Mutating a nanobody against a putative pre-16S rRNA nuclease

The target is a putative pre-16S rRNA nuclease from unclassified Candidatus Gracilibacteria.

Target sequence: MYLGIDLGDKRCGVAVYVQGIVLPKAIILRPKLVSELRKLVKEYSVEELVVGLPYDLYGKKLRQLDKTKVFIEKLKNIFPDKKIVGIDERFTSFEADNILDTIGIKDKQGQKDDISAALILESYINKKKNTL

Starting nanobody, numbered sequentially like the target: QLQLVESGGGLVQPGGSLRLSCEASGSPSTIFGTAWYRQAPGKQRELVAWISRSGSIDYADSVKGRFTISRDNAKNTVYLQMNSLRPEDTAIYYCAAAVFIRGRSGLHWGKGTPVTVSS

The predicted pose of the binder on its target:
């Protein structure tokens, strides 16, 4: 079983892979993320945690990427028996923006985080199936 | 195949109420959320209400306080409760599911259900 994370400074999106499908699961406040992850990892018997790696066009992407890599190392300490993987989120973030635009959602930030987590997880699972 | 079946449309007096249903069935897919749209004659289709898989909700300003979107996950059904209906709510109402299939995202549409609000 897999769990996907879109890590943000204030809000984090979480999705799970169960019975062959990816489900957006929650938007979690950053200070509560670890405690909620412990619950979800146990509940869904998660074996791999997949974290989106943020990129942008400015120097802030280097700081955000470094923060995310630090968090990945923290997760390895918290879940030493689980696989923790980082994956480039530029495609999935673009796809989340596209679908919210297509829907007509005005407040994208309130709607984006769990959709992004689901797309991150879907991308990782599809890449594993299509290892060429 | 994912199929969306709308029901509950019809003719109603101003001030009346209707409840629209959108039942999803078919092959498994990742549904991120469900929307109701409407299209009046001669107008563009507009978003009425949205509910995400996680429960986040958005409404068009024109329907806030009168319409309520909800979901019953056990029935794979999304509802639109429409209260205090006005003649300007007359339109064909469409259900759409936001899905992710084979690494792509998109909208899957129902056929629509007509709603007429008239004296």
């Amino acid at each position: 079983m897999y769990l996907g994370i879109d890590l943000g400074d204030k809000r984090c999106g979480v999705a799970v892979y169960v019975q062959g499908i990816v489900l957006p699961k929650a938007i979690i406040l950053r200070p509560k993320l670890v405690s909620e992850l412990r619950k979800l990892v146990k509940e869904y018997s998660v074996e791999e945690l997949v974290v989106g790696l943020p990129y942008d066009l400015y120097g802030k992407k280097l700081r955000q990427l470094d923060k995310t890599k630090v968090f990945i190392e923290k997760l390895k300490n918290i879940f030493p028996d689980k696989k923790i993987v980082g994956i480039d989120e530029r495609f999935t973030s673009f796809e989340a923006d596209n679908i919210l635009d297509t829907i007509g959602i005005k407040d994208k930030q309130g709607q984006k985080d769990d959709i992004s987590a689901a797309l991150i997880l879907e991308s990782y699972i599809n890449k594993k199936k299509n290892t060429l | 195949q994912l199929q969306l079946v709308e029901s509950g449309g019809g003719l109603v007096q101003p001030g009346g109420s209707l409840r629209l249903s959108c039942e999803a069935s078919g092959s498994p897919s990742t549904i991120f959320g469900t929307a109701w749209y409407r299209q009046a004659p001669g107008k563009q289709r507009e978003l009425v209400a949205w509910i995400s898989r996680s429960g986040s909700i958005d409404y068009a300003d024109s329907v806030k306080g009168r319409f309520t979107i909800s979901r019953d996950n056990a029935k794979n059904t999304v509802y639109l409760q429409m209260n205090s209906l006005r003649p300007e709510d007359t339109a064909i109402y469409y259900c759409a599911a936001a899905v992710f299939i084979r690494g792509r995202s998109g909208l899957h549409w129902g056929k629509g259900t007509p709603v007429t609000v008239s004296s």

All structures and binding outcomes here are computer predictions, not measurements.

Problem. Can I order W50L, in CDR2, without worrying about losing binding?

Solution. No, predicted binding drops sharply. The binder's Trp50 lies against target Ile103 and Ile105 and hydrogen-bonds to Gln111, while the variant finds no reliable pose. Leucine probably offers too little surface, and its side chain cannot donate that bond.

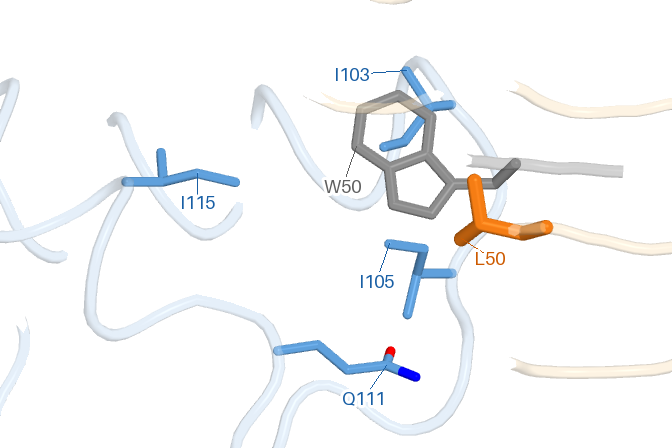
W50L near target Ile103, Ile105 and Gln111, with the old side chain gray, the new one orange and target residues blue. The close-ups each come from a single predicted structure, whose polar contacts are dashed; only those that persist from model to model count as bonds in the text.

Problem. Does D58Y, in CDR2, weaken the interaction with the target?

Solution. No, the modelled interaction is essentially unaffected. Aspartate grazes target Ile105, Lys106 and Gln111. Tyrosine settles against Ile105, and binder Phe100 gains contact with target Glu95, but with no net benefit the mutation is set aside.

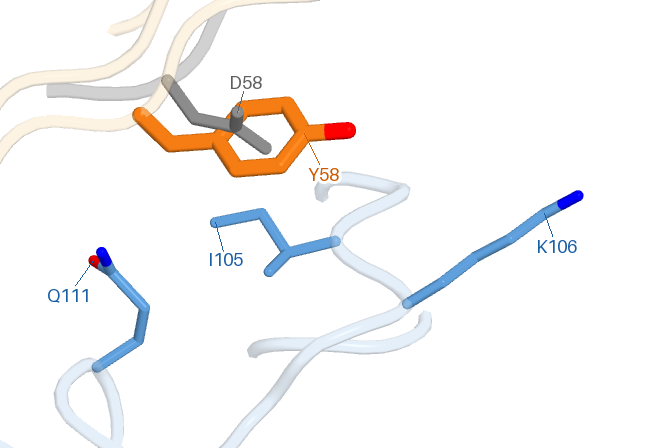
D58Y beside target Ile105, Lys106 and Gln111.

Problem. Would the CDR3 variant R102Y bind less well than the parent, the best design so far?

Solution. No, it is predicted to bind about as well. Either side chain only brushes target Asn126, which suggests a peripheral position. The parent stays unchanged.

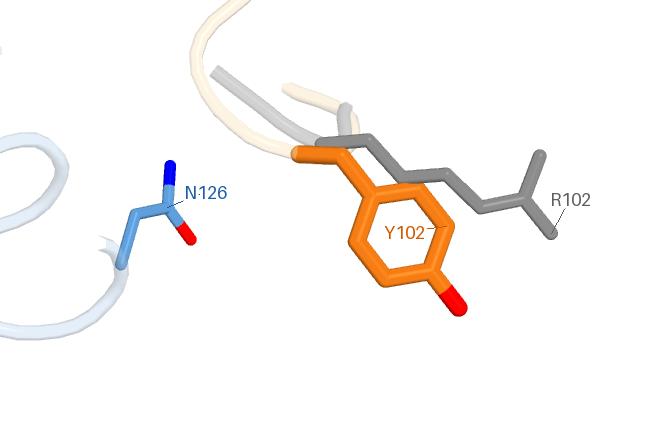
R102Y beside target Asn126.

Problem. Can I order W50I without risking binding?

Solution. No, binding is expected to fall steeply, and no convincing pose emerges. Like leucine, isoleucine apparently cannot replace the broad ring against target Ile103 and Ile105 or its hydrogen bond to Gln111.

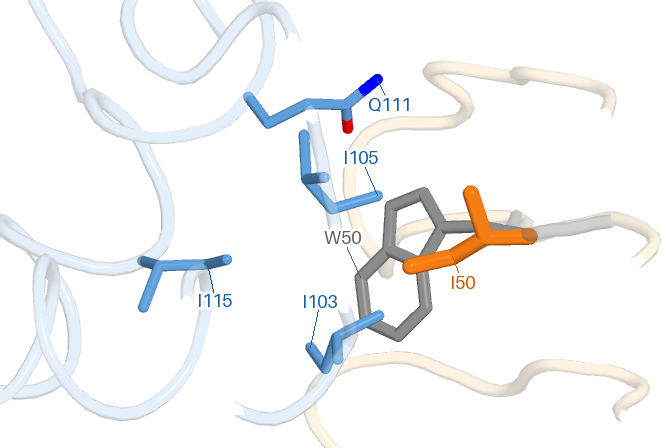
W50I laid onto the parent's pose, near target Ile103, Ile105 and Gln111.

Problem. Does A98R, in CDR3, weaken the interaction?

Solution. Yes, the predicted interaction is far weaker. Binder Ala98 lightly touches target Ile103, and the variant has no dependable pose. A long, charged side chain probably fits poorly beside this hydrophobic patch.

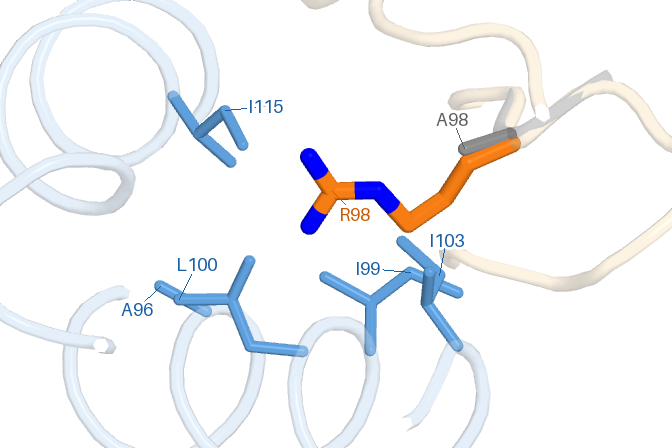
A98R laid onto the parent's pose, near target Ile99, Leu100 and Ile103.

Problem. Would the CDR3 variant F100D bind less well than the parent?

Solution. Yes, it is predicted to bind less well. Phenylalanine rests on target Leu119 and Glu122, whereas the variant cannot be placed with confidence. Aspartate likely sacrifices that packing and repels the glutamate.

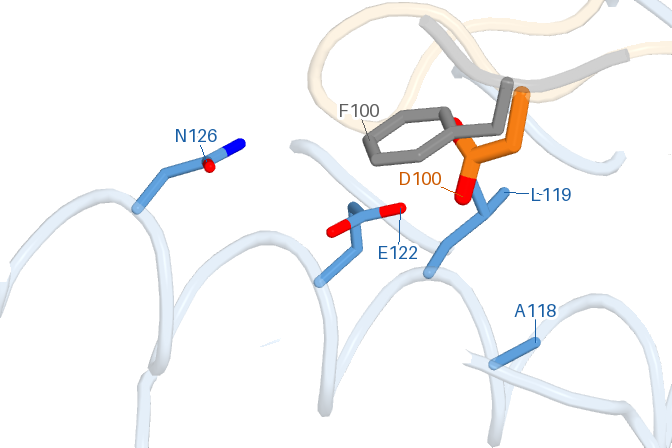
F100D laid onto the parent's pose, near target Leu119 and Glu122.

Problem. Can I order F32T, in CDR1, and expect to keep binding?

Solution. No, computed binding drops heavily. The binder's Phe32 sits against target Pro24 and Ile115, and with threonine the pose becomes uncertain. This small, polar residue presumably cannot cover the same nonpolar surface.

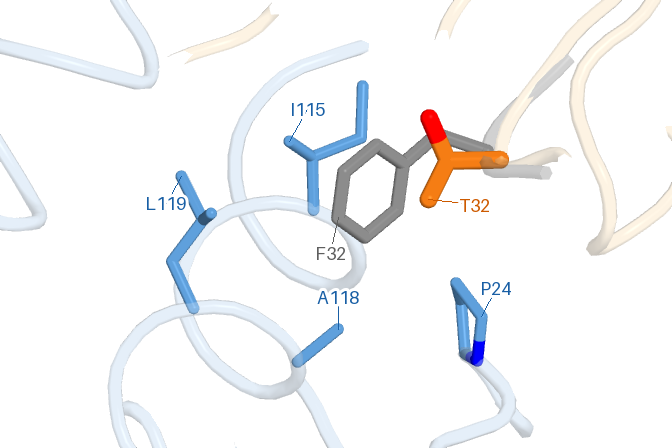
F32T laid onto the parent's pose, near target Pro24 and Ile115.

Problem. Does F100R weaken the interaction?

Solution. No, the predicted interaction tightens greatly. Arginine preserves phenylalanine's packing against target Leu119 and Glu122 and adds salt bridges to Glu95 and Glu122, although binder Leu47 loses contact with target Ile103. Its long stem seems to stand in for the ring while its positive tip suits the acidic helical surface. This variant becomes the parent.

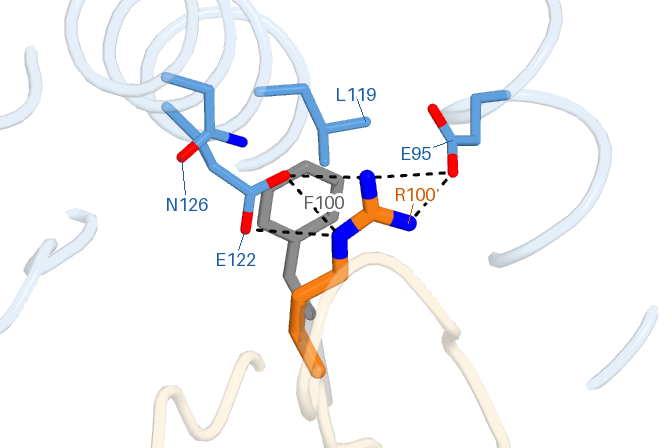
F100R among target Glu95, Leu119 and Glu122.

Problem. Would the CDR3 variant S105Y bind less well than the parent?

Solution. Yes, it is expected to bind far less well. Serine and tyrosine both contact target Ile99, but binder Thr30 loses its hydrogen bond to the backbone of target Val22. The larger ring may shift the binder, though the contacts hardly explain so large a loss.

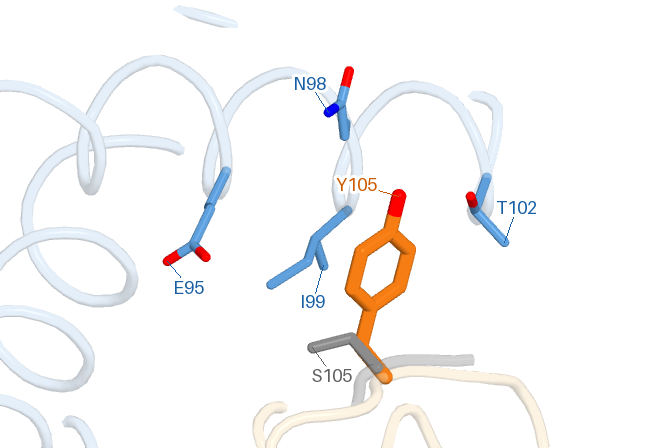
S105Y near target Glu95, Ile99 and Thr102.

Problem. Can I order T30V, in CDR1, without worrying about losing binding?

Solution. Yes, binding is predicted to improve. Threonine's hydrogen bond to the target Val22 backbone gives way to valine packing against Val22 and Glu122. Binder Ser29 and Ile31 gain backbone-to-backbone hydrogen bonds with Val22, and Ile31 meets target Ile21. This pairing with the target strand appears to outweigh losses in CDR2, where Ser54 stops packing against target Ala26 and Asp114, and Ile57 loses a backbone hydrogen bond to target Gln111. T30V joins F100R in the parent.

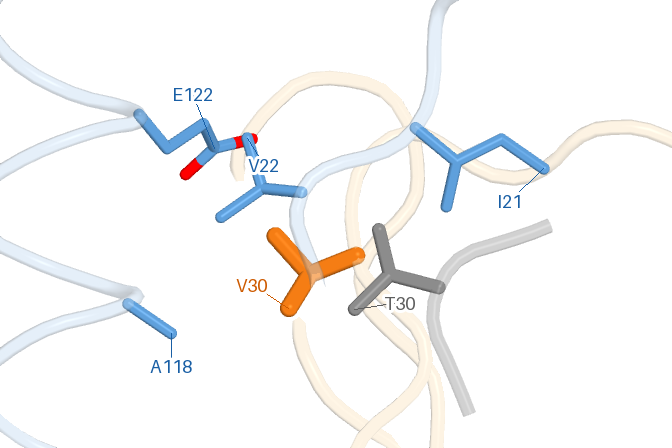
T30V beside target Ile21, Val22 and Glu122.

Problem. Does R53I, in CDR2, weaken the interaction?

Solution. Yes, it greatly weakens the modelled interaction. Arginine lies along target Leu23 and Pro24, but isoleucine meets target Ile99 in a different binding pose. A hydrophobic residue here may favor a poorer overall arrangement.

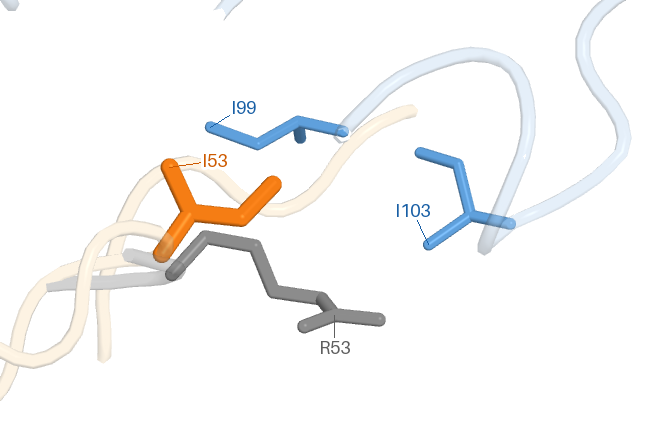
R53I near target Ile99 and Ile103, with the parent laid onto the new pose.

Problem. Would the R53F variant bind less well than the parent?

Solution. Yes, predicted binding is much weaker. The pose changes again, with phenylalanine leaving target Leu23 and touching Pro24, Ile99, Ile115, Ala118 and Leu119. Extensive packing by one residue apparently cannot compensate for moving the whole binder.

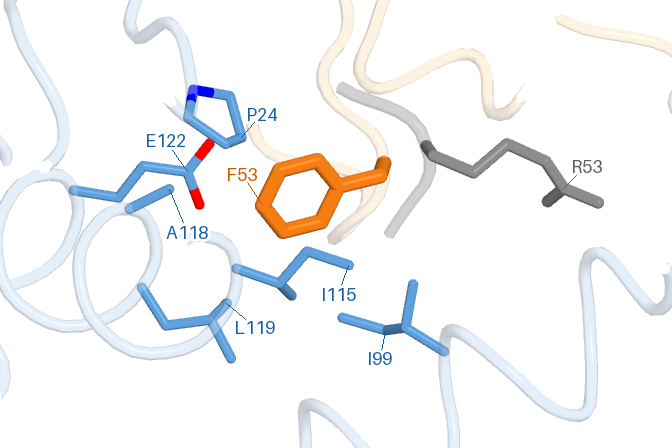
R53F near target Pro24, Ile99 and Ile115, with the parent laid onto the new pose.

Problem. Can I order S56T, in CDR2, without risking binding?

Solution. Yes, binding is expected to hold steady. Serine skims target Gly110 and Gln111, while threonine hydrogen-bonds to Gln111, and binder Ser52 and Ser54 gain contacts with target Asp114. However, binder Trp50 loses its bond to Gln111 and binder Asp58 slips off target Ile105. The changes seem to cancel, and the parent keeps serine.

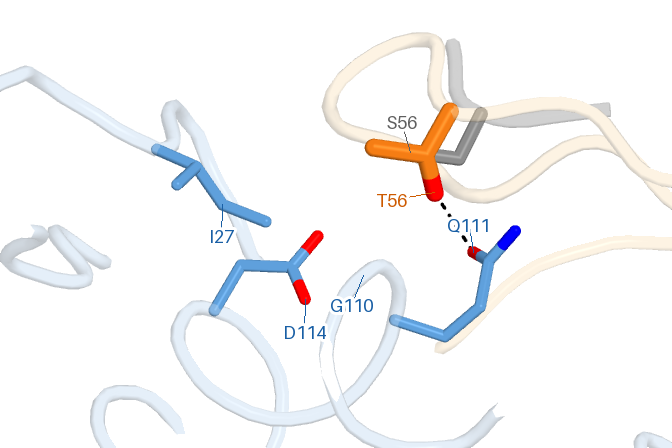
S56T beside target Gly110, Gln111 and Asp114.

Problem. Does S54K, in CDR2, weaken the interaction?

Solution. Yes, the computed interaction weakens severely. Serine touches target Lys25 and hydrogen-bonds to Asp114. Lysine reaches target Ile27 and Asp113 and even forms a salt bridge with Asp114, but this site probably accommodates a short side chain better.

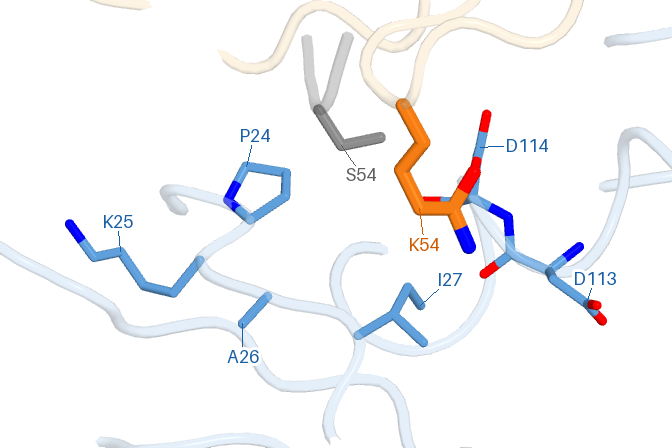
S54K among target Lys25, Ile27, Asp113 and Asp114.

Problem. Would the A98G variant bind less well than the parent?

Solution. Yes, it is predicted to bind far less well. In the current parent, Ala98 nestles against target Ile103. Glycine makes no lasting contact, and binder Ser105 also loses target Ile99. Alanine's methyl group may both fill a small space and steady CDR3.

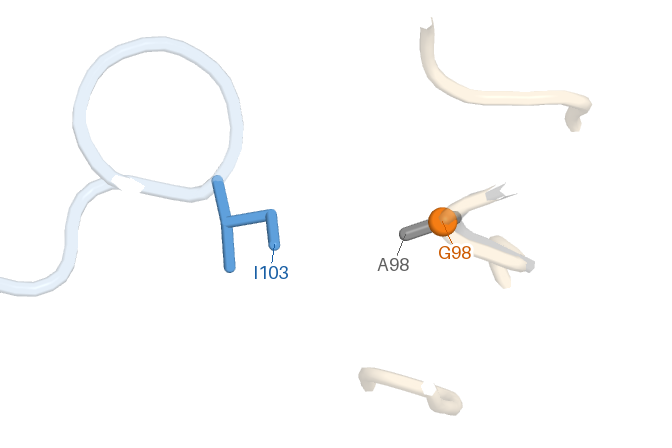
A98G beside target Ile103.

Problem. Can I order G26M, in CDR1, and expect to keep binding?

Solution. No, predicted binding drops. Glycine just reaches target Ile21, and methionine finds no stable partner. Binder Ile31 loses target Ile21, Leu23 and its backbone bond to Val22, although binder Ser54 and Ile57 regain contacts. Glycine's flexibility may help CDR1 lie along the target strand.

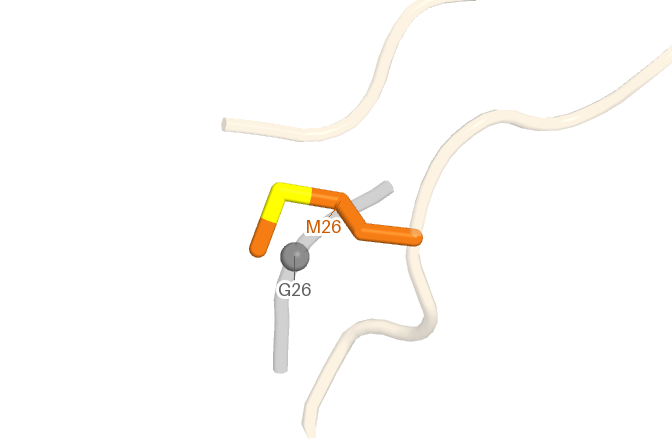
G26M, with no target residue close enough to be drawn.

Problem. Does R53S weaken the interaction?

Solution. No, the modelled interaction tightens. Serine keeps arginine's contact with target Pro24 and gives up Leu23, so the contacts do not explain the gain. A small, polar residue may simply be easier to accommodate in this pose. R53S is carried into the parent.

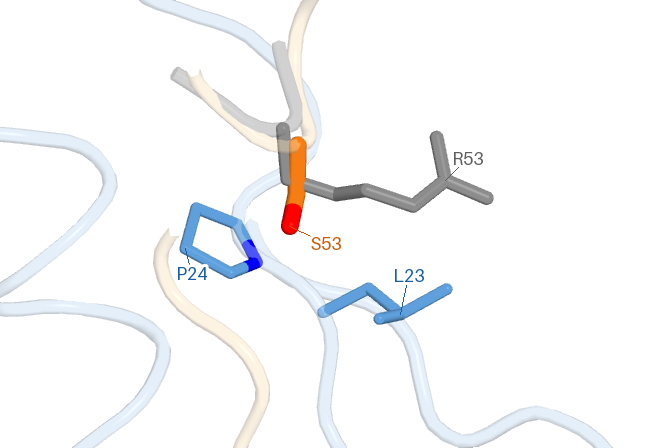
R53S beside target Leu23 and Pro24.

Problem. Would the S54W variant bind less well than the parent?

Solution. Yes, it is expected to bind much less well. Tryptophan lies against target Pro24, Asp114 and Ile115 but lacks serine's hydrogen bond to Asp114. Binder Ile31 loses target Ile21 and its backbone bond to Val22, while binder Ser105 gains a hydrogen bond to target Glu95. As with lysine, bulk is the likely cause.

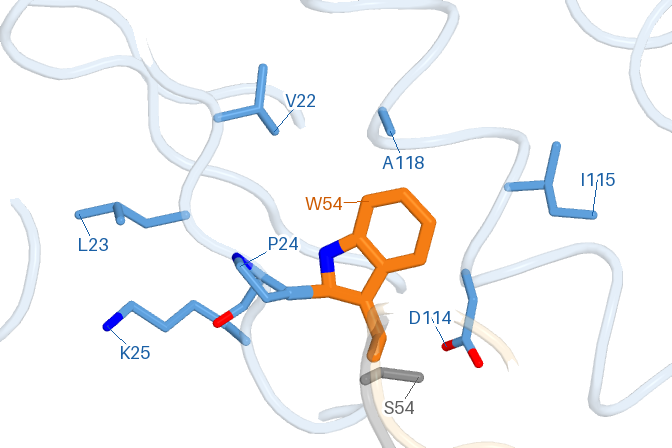
S54W among target Pro24, Asp114 and Ile115.

The best design overall carries T30V, R53S and F100R, and is predicted to bind far better than the starting nanobody, with a confidently modelled interface.

Final sequence: QLQLVESGGGLVQPGGSLRLSCEASGSPSVIFGTAWYRQAPGKQRELVAWISSSGSIDYADSVKGRFTISRDNAKNTVYLQMNSLRPEDTAIYYCAAAVRIRGRSGLHWGKGTPVTVSS

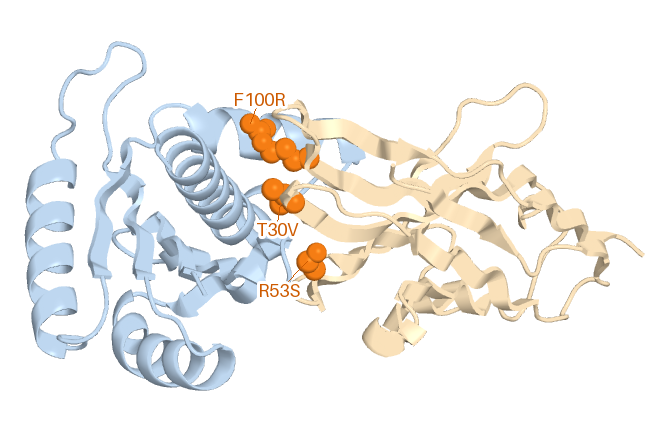
The final complex, with the target pale blue, the binder pale orange and the side chains from T30V, R53S and F100R as orange spheres.

Against this target, the predictions favor aromatic binder residues on the hydrophobic surfaces: Trp50 on target Ile103 and Ile105, with a hydrogen bond to Gln111, and Phe32 on target Ile99, Ile115 and Leu119. They favor a long, positive side chain at binder position 100, bridging target Glu95 and Glu122. In CDR1, they prefer a compact, nonpolar Val30 and a flexible Gly26, with the loop's backbone paired to target Val22.

Elsewhere the predictions favor small binder residues: Ser53 on target Pro24, Ser54 bonded to target Asp114, Ala98 on target Ile103 and Ser105 on target Ile99. In the binder, they argue against shrinking the aromatics at 32 and 50, an acidic residue at 100, large hydrophobic residues at 53, bulk at 54, 98 or 105, and glycine at 98.